The target is an HMA domain-containing protein, or one domain of it: MTSHRYEFRIAGHLAPSTREAFEGMTVRDAPPETVVRGTVVDDAHLHGVLALIQDLGLQVVAVQRVED

The starting binder is an antibody Fv: VH: QVQLVQSGAEVKKPGSSVKVSCKASGYTFTDAWINWVRQAPGQGLEWMGRIDPKYGRTDYNGKFKGRVTITADKSTSTAYMELSSLRSEDTAVYYCARQGVYDIADIYWGQGTLVTVSS VL: DIVMTQTPLSLPVTPGEPASISCRSSKSLQYFNGPSLLYWYLQKPGQSPQLLIYQASKRASGVPDRFSGSGSGTDFTLKISRVEAEDVGVYYCAQTTGGSTTFGGGTKVEIK

Predicted structure:
């Protein structure tokens, strides 16, 4: 798998303490959601970001591969 | 102000069950996970499980999964932990602890509930 | 299961001197994109635990800056630059992976 940009839509508004966990990615508000966006280099990276979201106790609304 | 007030101490016989309550106030009950953690006398902390009160989702420590049931009542803002088939090694202080769903640094603990299991 | 090992088990200190506590996990706590979800708690005598550090190095609100956390992956350290009498108690590291939490065995800090 080649590198692609992904957008992770997360339910709710993430406080700064939680947003800090998404190192190397951009985090923006899109009420009623928070959007995390960044480059994913392979399948292991994609699963790692999803595992992080789950381990933080957050709910994924959508995952989209996006154009540069 | 956030408060987690737990039910009072209990003395139980082996083989019975105990249900500890944790009443939350000072925040929106569905905006935080409720964790349950126990501490045997002179020992460390042991996580038992948690519940997301908004959706009723639970996660359990596999050590306890067959014996622990965690529930929540949104109408009373109260979480419950029930431990069945009690043994003497279940003697411990049982804590509830909230963790904000959207703020991983927003953590607050109840006062603890002593459960003593003796014959 | 992830095992968390703390050292030392007991740490007698003189007030005003530094203290250092080590926590090691049996598996890496680092997610691909960098964070390690490692927490430090203090349980003062007769009290419930309180959060000191989250994400290995970030101080919780109201925690004095004499407390600092460091490390990543499997090796983590909590440092107290100058121990005060109010810092006595048992310190626990903790991790959350797969929706479960594991605590270290604890380190008792006491005044000698």
């Amino acid at each position: 798998m080649t590198s692609h940009r992904y957008e992770f839509r997360i339910a709710g508004h993430l406080a700064p303490s939680t947003r800090e966990a998404f190192e190397g990615m951009t985090v923006r508000d899109a009420p009623p959601e928070t959007v995390v966006r960044g480059t994913v280099v392979d399948d292991a990276h994609l699963h790692g970001v999803l595992a992080l979201i789950q381990d933080l106790g957050l709910q994924v609304v959508a995952v989209q591969r996006v154009e540069d | 102000q956030v408060q987690l007030v737990q039910s009072g101490a209990e003395v139980k016989k082996p083989g019975s069950s105990v249900k500890v309550s944790c009443k939350a106030s000072g925040y929106t009950f569905t905006d935080a996970w409720i964790n349950w953690v126990r501490q045997a006398p002179g020992q460390g902390l042991e996580w038992m499980g948690r519940i997301d009160p908004k959706y009723g989702r639970t996660d359990y420590n596999g050590k306890f999964k067959g014996r622990v049931t965690i529930t929540a009542d949104k109408s009373t803002s109260t979480a419950y932990m029930e431990l069945s088939s009690l043994r003497s090694e279940d003697t411990a202080v049982y804590y509830c602890a909230r963790q904000g769903v959207y703020d991983i640094a927003d953590i607050y603990w109840g006062q603890g509930t002593l459960v003593t299991v003796s014959s | 299961d992830i095992v968390m090992t703390q050292t030392p088990l007991s740490l007698p200190v003189t007030p005003g001197e530094p203290a250092s506590i080590s926590c090691r996990s049996s598996k890496s706590l680092q997610y691909f994109n960098g964070p390690s979800l490692l927490y430090w708690y203090l349980q003062k005598p007769g009290q419930s635990p309180q959060l000191l550090i989250y994400q290995a190095s970030k101080r919780a609100s109201g925690v004095p800056d004499r407390f600092s956390g460091s490390g990543s992956g499997t090796d983590f350290t909590l440092k107290i630059s100058r121990v005060e009498a109010e810092d006595v108690g048992v310190y626990y590291c903790a991790q959350t992976t797969g929706g479960s939490t594991t605590f270290g065995g604890g380190t008792k800090v006491e005044i000698k």

Numbering is sequential along each chain. Binder residues carry VH or VL, and all other numbered residues belong to the target. The site takes in a loop around Gly12 to Ala15, a helical stretch from Ser17 to Ala21, and a helix from His45 to Leu56, with the loops that follow each helix. At the start, VH CDR-H3 lies against the first loop and Ser17 and Thr18, while VL CDR-L1 covers the His45 helix. All structures and outcomes here are computed predictions, not measurements.

The parent is always the best design so far, beginning with the starting Fv.

With histidine in place of VH Arg50 and phenylalanine in place of VL Asn33, is the design predicted to bind more tightly or more loosely? Far more loosely, and the parent stays. VH Arg50 has no steady target contact, and VL Asn33 only grazes Glu23 and His45. The new complex cannot be modelled reliably, so contacts do not explain the drop.

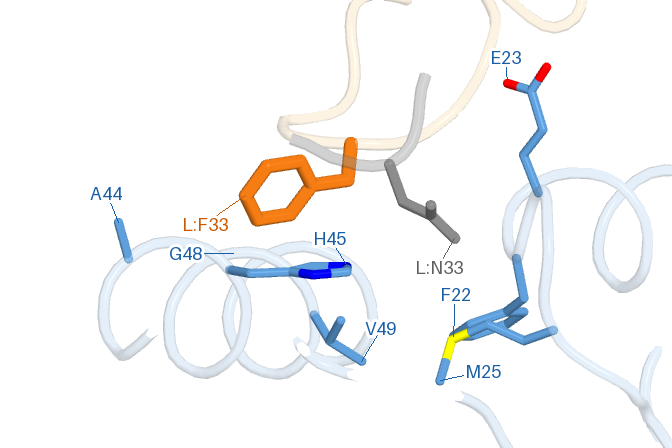
Phenylalanine in place of VL Asn33 near Glu23 and His45, with the old side chain gray, the new one orange and target residues blue. The close-ups each come from a single predicted structure, whose polar contacts are dashed; the description keeps to bonds found in a majority of the models.

Is predicted binding enhanced by leucine in place of VH Tyr102 and tyrosine in place of VL Phe32? No, it is essentially unaltered, so neither is kept. The leucine loses Leu58 but still packs against Gly12, His13 and Leu14 and keeps the backbone hydrogen bonds with Ala15 and Thr18, suggesting that an aromatic ring is optional here. The new tyrosine retains Val41 and His45, adding Ala44 and a hydrogen bond to Asp42.

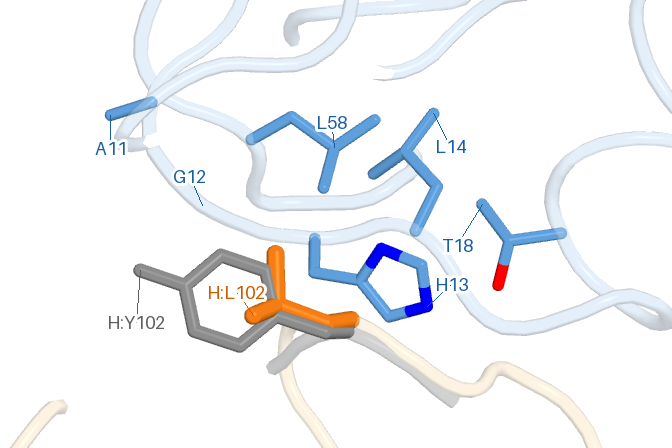
Leucine in place of VH Tyr102, with Gly12, His13, Leu14 and Leu58.

Where does a design land with arginine in place of VH Tyr102, leucine in place of VL Phe32, tyrosine in place of VL Gly34 and serine in place of VL Gly98? Far below the parent in predicted binding. Both aromatics pack against the target in the parent, and the VL Gly98 backbone bonds to Asp55. Replacing glycines can restrict a loop's shape, but with no trustworthy model the cause remains open.

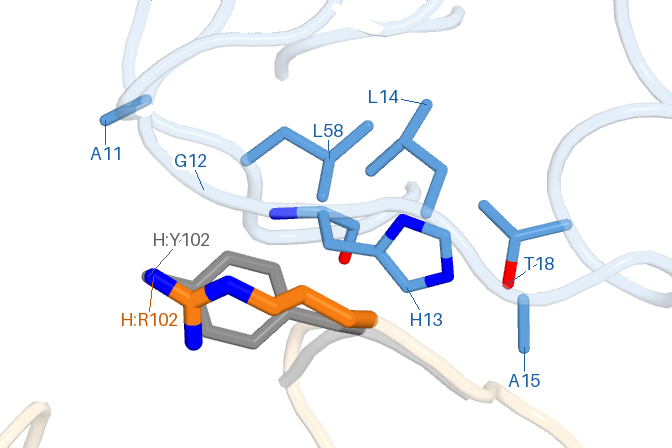
Arginine in place of VH Tyr102, with Gly12 to Ala15, Thr18 and Leu58.

Is there any predicted binding penalty from asparagine in place of VL Pro35 and histidine in place of VL Thr97? None; there is a gain, and this design becomes the parent. The asparagine trades proline's packing on Ala21 and Leu52 for a hydrogen bond to the Glu20 backbone. VL Phe32 leaves Val41 for Met25 and Val49, and VL Asn33 bonds to the Ala21 backbone. Removing proline may let CDR-L1 resettle, though the histidine, which skims Asp55 as the threonine does, could also contribute.

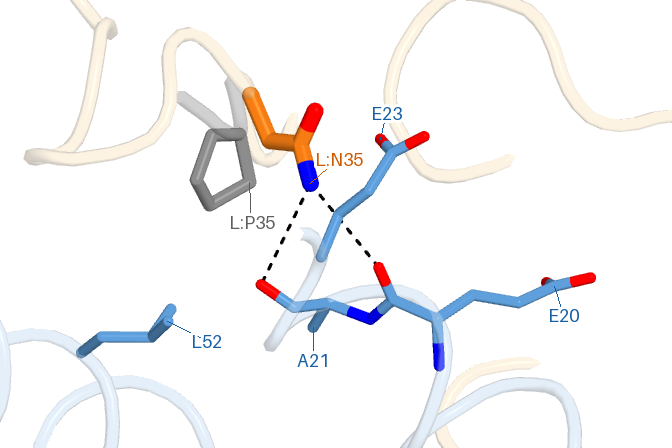
Asparagine in place of VL Pro35, with Glu20, Ala21, Glu23 and Leu52.

Which way does predicted binding move with phenylalanine in place of VH Tyr102 and tryptophan in place of VH Asp103? Downward, so both are dropped. The binder shifts, and the pair's packing and hydrogen bonds, including the aspartate's bond to Ser17, give way to glancing contacts with His13 and Ala15. Since leucine is tolerated at VH 102, the bulky tryptophan is the likelier cause.

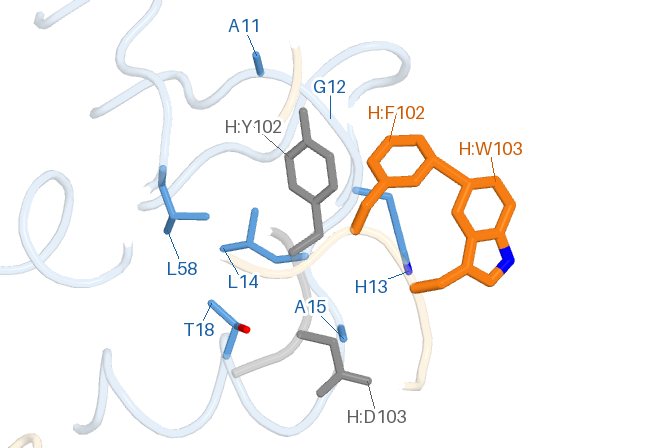
Phenylalanine in place of VH Tyr102 and tryptophan in place of VH Asp103, with His13, Ala15 and Thr18.

Is the target held as well with leucine in place of VH Tyr102, glycine in place of VH Asp103, lysine in place of VH Ile104 and serine in place of VL Thr96? No, predicted binding is far weaker, and the parent stands. All three CDR-H3 positions lose their hydrogen bonds and now only brush the target. Glycine may loosen the loop, and a charged lysine seems ill suited to isoleucine's spot against Thr18 and Leu56. The serine, like the threonine, hardly reaches Asp55.

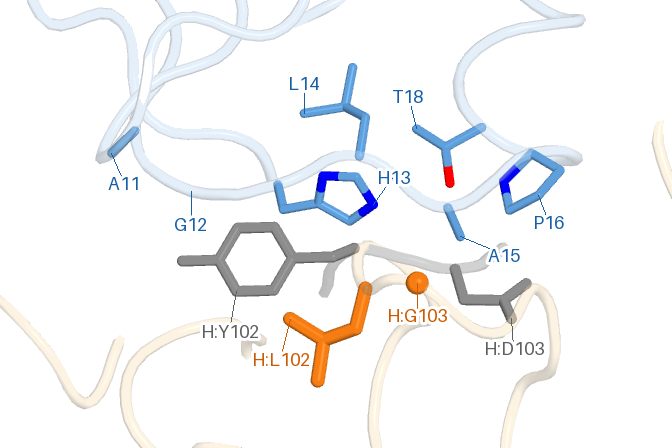
Leucine in place of VH Tyr102 and glycine in place of VH Asp103, with His13, Ala15, Pro16 and Thr18.

Is the predicted hold tighter or looser with phenylalanine in place of VL Asn33 and serine in place of VL Asn35? Neither; it is about the same, and the parent remains. The phenylalanine exchanges hydrogen bonds to the Ala21 and Glu23 backbone for packing on Val41 and His45. The serine bonds to the backbone of Ala21 instead of Glu20. This tolerance casts suspicion on the VH histidine in the first design, although the parents differ.

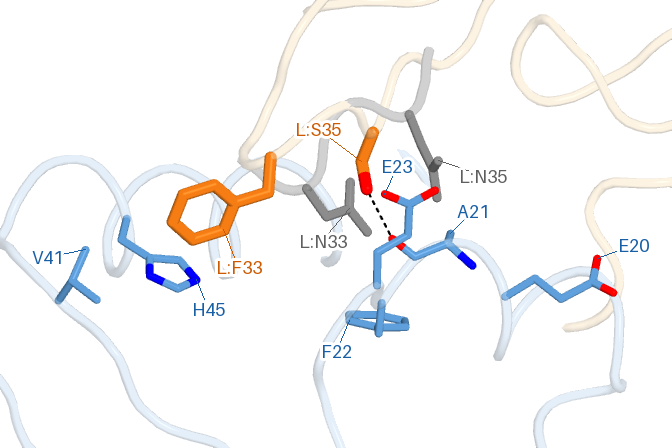
Phenylalanine in place of VL Asn33 and serine in place of VL Asn35, with Glu20, Ala21, Val41 and His45.

Does tryptophan in place of VL Tyr54 enhance predicted binding? No, it makes little difference and is not kept. This framework position still packs on Ser17, but the hydrogen bond to Glu20 goes with the hydroxyl, while VL Lys58 forms a salt bridge with that glutamate. The tyrosine's bond appears dispensable.

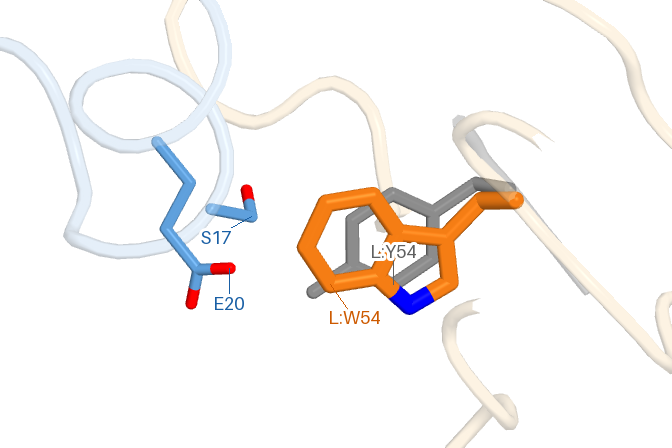
Tryptophan in place of VL Tyr54, with Ser17 and Glu20.

Where does predicted binding land with lysine in place of VL Tyr31, tryptophan in place of VL Phe32, glutamine in place of VL Asn33 and serine in place of VL Asn35? Far below the parent, which stays. The lysine keeps none of tyrosine's hold on Leu52 and Asp55, despite a charge that might suit the aspartate. The tryptophan touches His45 and Gly48 but misses Met25, Val49 and Leu52, and the other two lose their bonds to the target backbone. With so much of CDR-L1 altered, the blame cannot be divided.

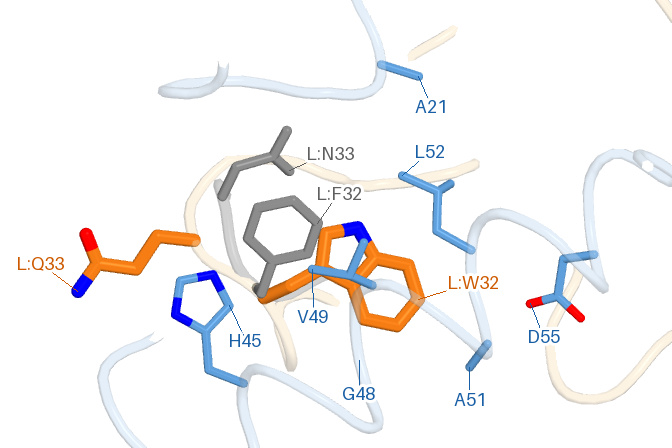
Tryptophan in place of VL Phe32 and glutamine in place of VL Asn33, with Ala21, His45, Gly48, Val49 and Leu52.

Does methionine in place of VL Tyr31 carry any predicted penalty? Yes, a large one, and it is dropped. Methionine still lies against Asp55 but loses the hydrogen bond to it and the packing on Leu52. Hydrogen bonds to Ser17 and Glu20 vanish elsewhere too. Tyrosine's rigid ring and hydroxyl seem to anchor the binder as a flexible, nonpolar chain cannot.

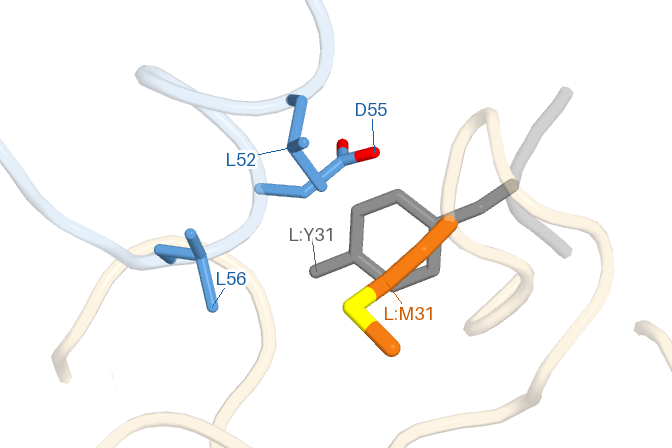
Methionine in place of VL Tyr31, with Leu52, Asp55 and Leu56, and the old binder laid onto the new pose.

In which direction does arginine in place of VH Gln99 move predicted binding? Upward, making this design the parent. The glutamine has no lasting target contact, whereas the longer arginine hydrogen bonds to the Leu56 backbone. Carbonyls at the end of a helix often lack partners, which plausibly makes this a good spot for a positively charged donor.

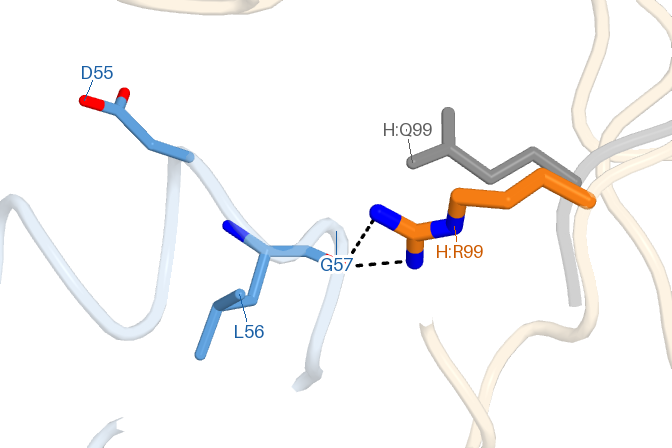
Arginine in place of VH Gln99, with Asp55, Leu56 and Gly57.

Is the target held as well with aspartate in place of VH Gly100, asparagine in place of VH Tyr102, valine in place of VL Asn35 and glutamine in place of VL Thr101? Yes, and even better by prediction, so all four are carried forward. The asparagine gives up Ala11 and Leu58 but preserves the packing on Gly12 to Leu14 and the backbone bonds with Ala15 and Thr18. The valine swaps a bond to the Glu20 backbone for packing on Ala21 and Glu23. The other two positions make no steady contact before or after. Some hydrogen bonds are lost elsewhere, and the contacts do not reveal which substitution helps.

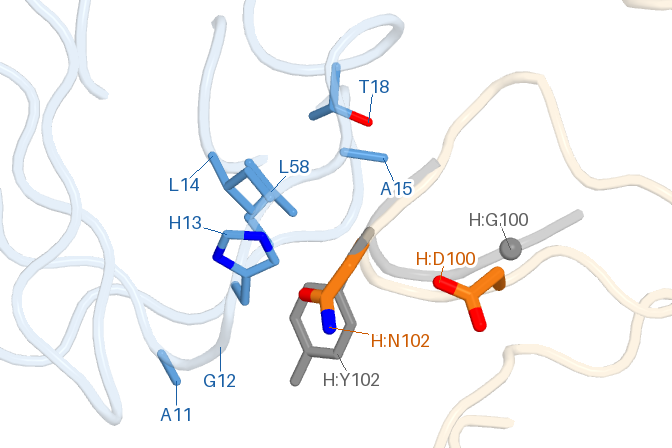
Asparagine in place of VH Tyr102 and aspartate in place of VH Gly100, with Gly12 to Ala15, Thr18 and Leu58.

With leucine in place of VL Tyr31 and serine in place of VL Leu37, is binding expected to tighten or loosen? It loosens greatly, and the parent stays. The original pair covers Ala51, Leu52, Asp55 and Leu56. No dependable model emerges, but leucine cannot supply tyrosine's hydrogen bond, and a small polar serine probably leaves the target's leucines poorly covered.

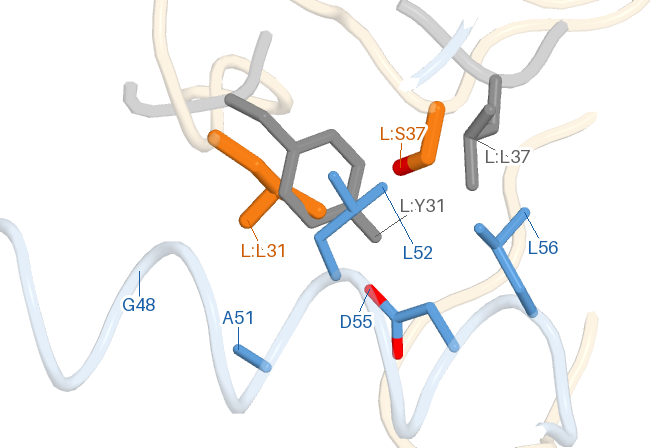
Leucine in place of VL Tyr31 and serine in place of VL Leu37, with Ala51, Leu52, Asp55 and Leu56.

Is predicted binding enhanced by histidine in place of VH Asp103? No, it is greatly diminished, and the aspartate stays. Histidine still packs on Ala15 but loses the hydrogen bond to Ser17, while VH Trp33 lets go of Gly57 and VH Asn102 of Gly12. A compact carboxylate seems to suit the start of this helix, consistent with the losses in the designs carrying tryptophan or glycine here.

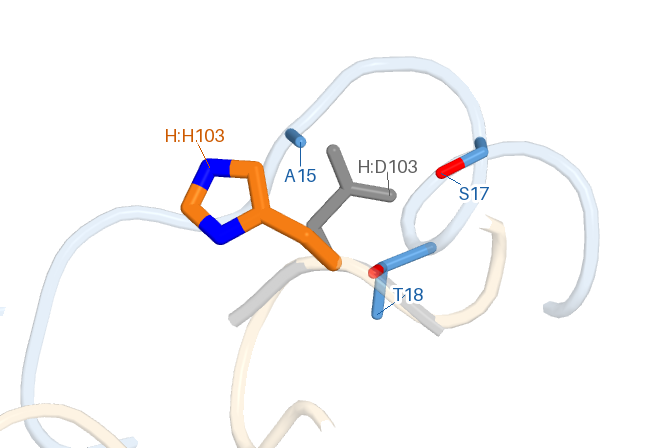
Histidine in place of VH Asp103, with Ala15, Ser17 and Thr18.

Where does aspartate in place of VL Gly99 land relative to the parent? On par in predicted binding, and it is not adopted. The glycine only grazes Asp55 and the aspartate makes no steady contact, so the added charge probably sits too far away to matter.

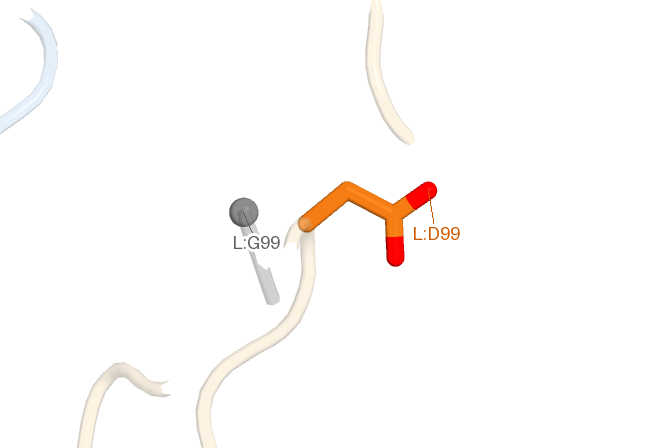
Aspartate in place of VL Gly99, with no target residue close enough to be drawn.

Is there any predicted penalty from tyrosine in place of VH Asn102, proline in place of VH Ile104, proline in place of VL Val35 and serine in place of VL His97? Yes, a heavy one, with no reliable model, and the parent stands. The tyrosine and the VL proline restore starting residues, and VL His97 scarcely meets the target. That makes the VH proline the main suspect: it replaces isoleucine's packing side chain and lacks the backbone NH for a hydrogen bond to Thr18.

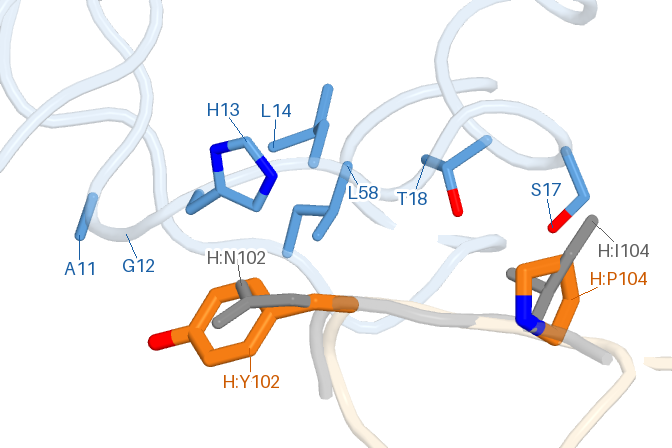
Tyrosine in place of VH Asn102 and proline in place of VH Ile104, with Gly12 to Leu14, Ser17 and Thr18.

Which way does predicted binding go with threonine in place of VH Tyr55 and threonine in place of VL Tyr54? It stays about flat, so neither is kept. VH Tyr55 by now only skims Gln59, while VL Tyr54 packs on Ser17 and bonds to Glu20. Neither threonine holds a contact, suggesting that both tyrosines contribute little.

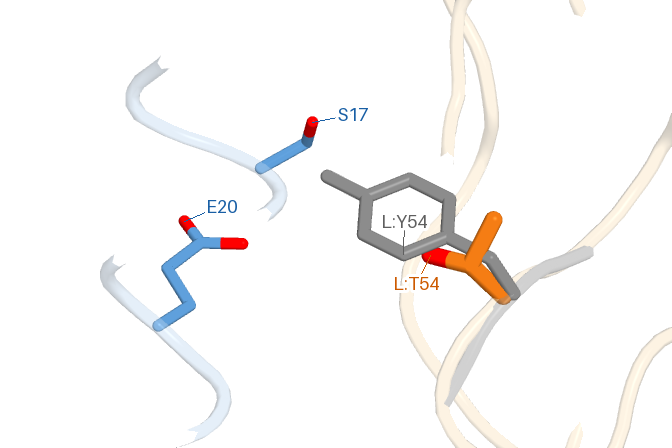
Threonine in place of VL Tyr54, with Ser17 and Glu20.

Is the target held as well with tyrosine in place of VH Arg99 and glutamate in place of VL Gly98? No, less well by prediction, and the parent stays. Tyrosine loses the bond to the Leu56 backbone, which probably undoes arginine's gain. The glutamate keeps glycine's backbone bond to Asp55, though placing like charges close together may also cost something.

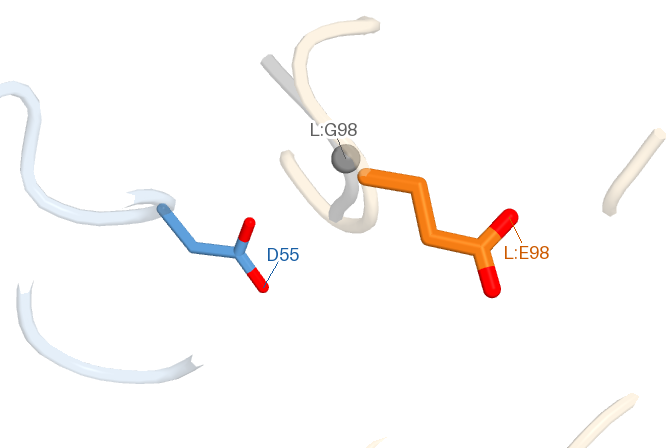
Glutamate in place of VL Gly98, with Asp55.

The best design overall carries VH Arg99, VH Asp100, VH Asn102, VL Val35, VL His97 and VL Gln101. It is predicted to bind far better than the starting Fv, with a confidently modelled interface.

Its sequence is: VH: QVQLVQSGAEVKKPGSSVKVSCKASGYTFTDAWINWVRQAPGQGLEWMGRIDPKYGRTDYNGKFKGRVTITADKSTSTAYMELSSLRSEDTAVYYCARRDVNDIADIYWGQGTLVTVSS VL: DIVMTQTPLSLPVTPGEPASISCRSSKSLQYFNGVSLLYWYLQKPGQSPQLLIYQASKRASGVPDRFSGSGSGTDFTLKISRVEAEDVGVYYCAQTHGGSQTFGGGTKVEIK

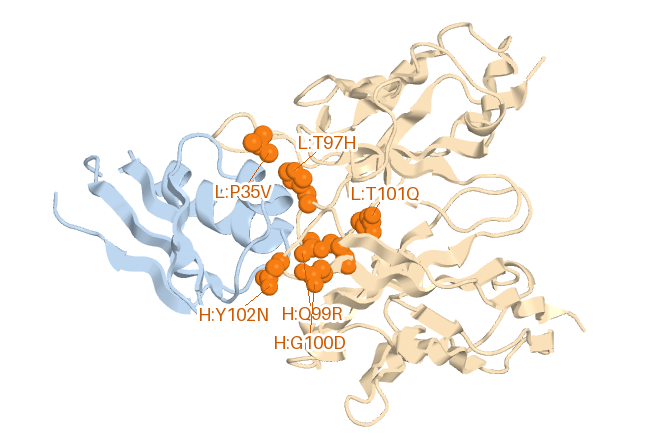
The whole final complex, with the target pale blue, the binder pale orange and side chains that differ from the start as orange spheres.

Against this target, the predictions favor a grip on two neighboring surfaces. On the His45 helix, they favor a tyrosine at VL 31 that packs on Leu52 and bonds to Asp55, and a long donor, arginine at VH 99, for the Leu56 backbone. Hydrophobic VL Phe32 and VL Leu37 complete that cover, though neither is tested alone. From Gly12 to Thr18, they favor an intact CDR-H3 backbone, aspartate at VH 103 for Ser17, and apparently a hydrophobic isoleucine at VH 104. VH 102 can be tyrosine, leucine or asparagine as long as its backbone bonds survive.

VL 33, VL 35, VL 54, VL 99 and VH 55 leave room for variation. The predictions argue against replacing VL Tyr31 with methionine or VH Asp103 with histidine and, less certainly, against other substitutions at those positions or lysine or proline at VH 104.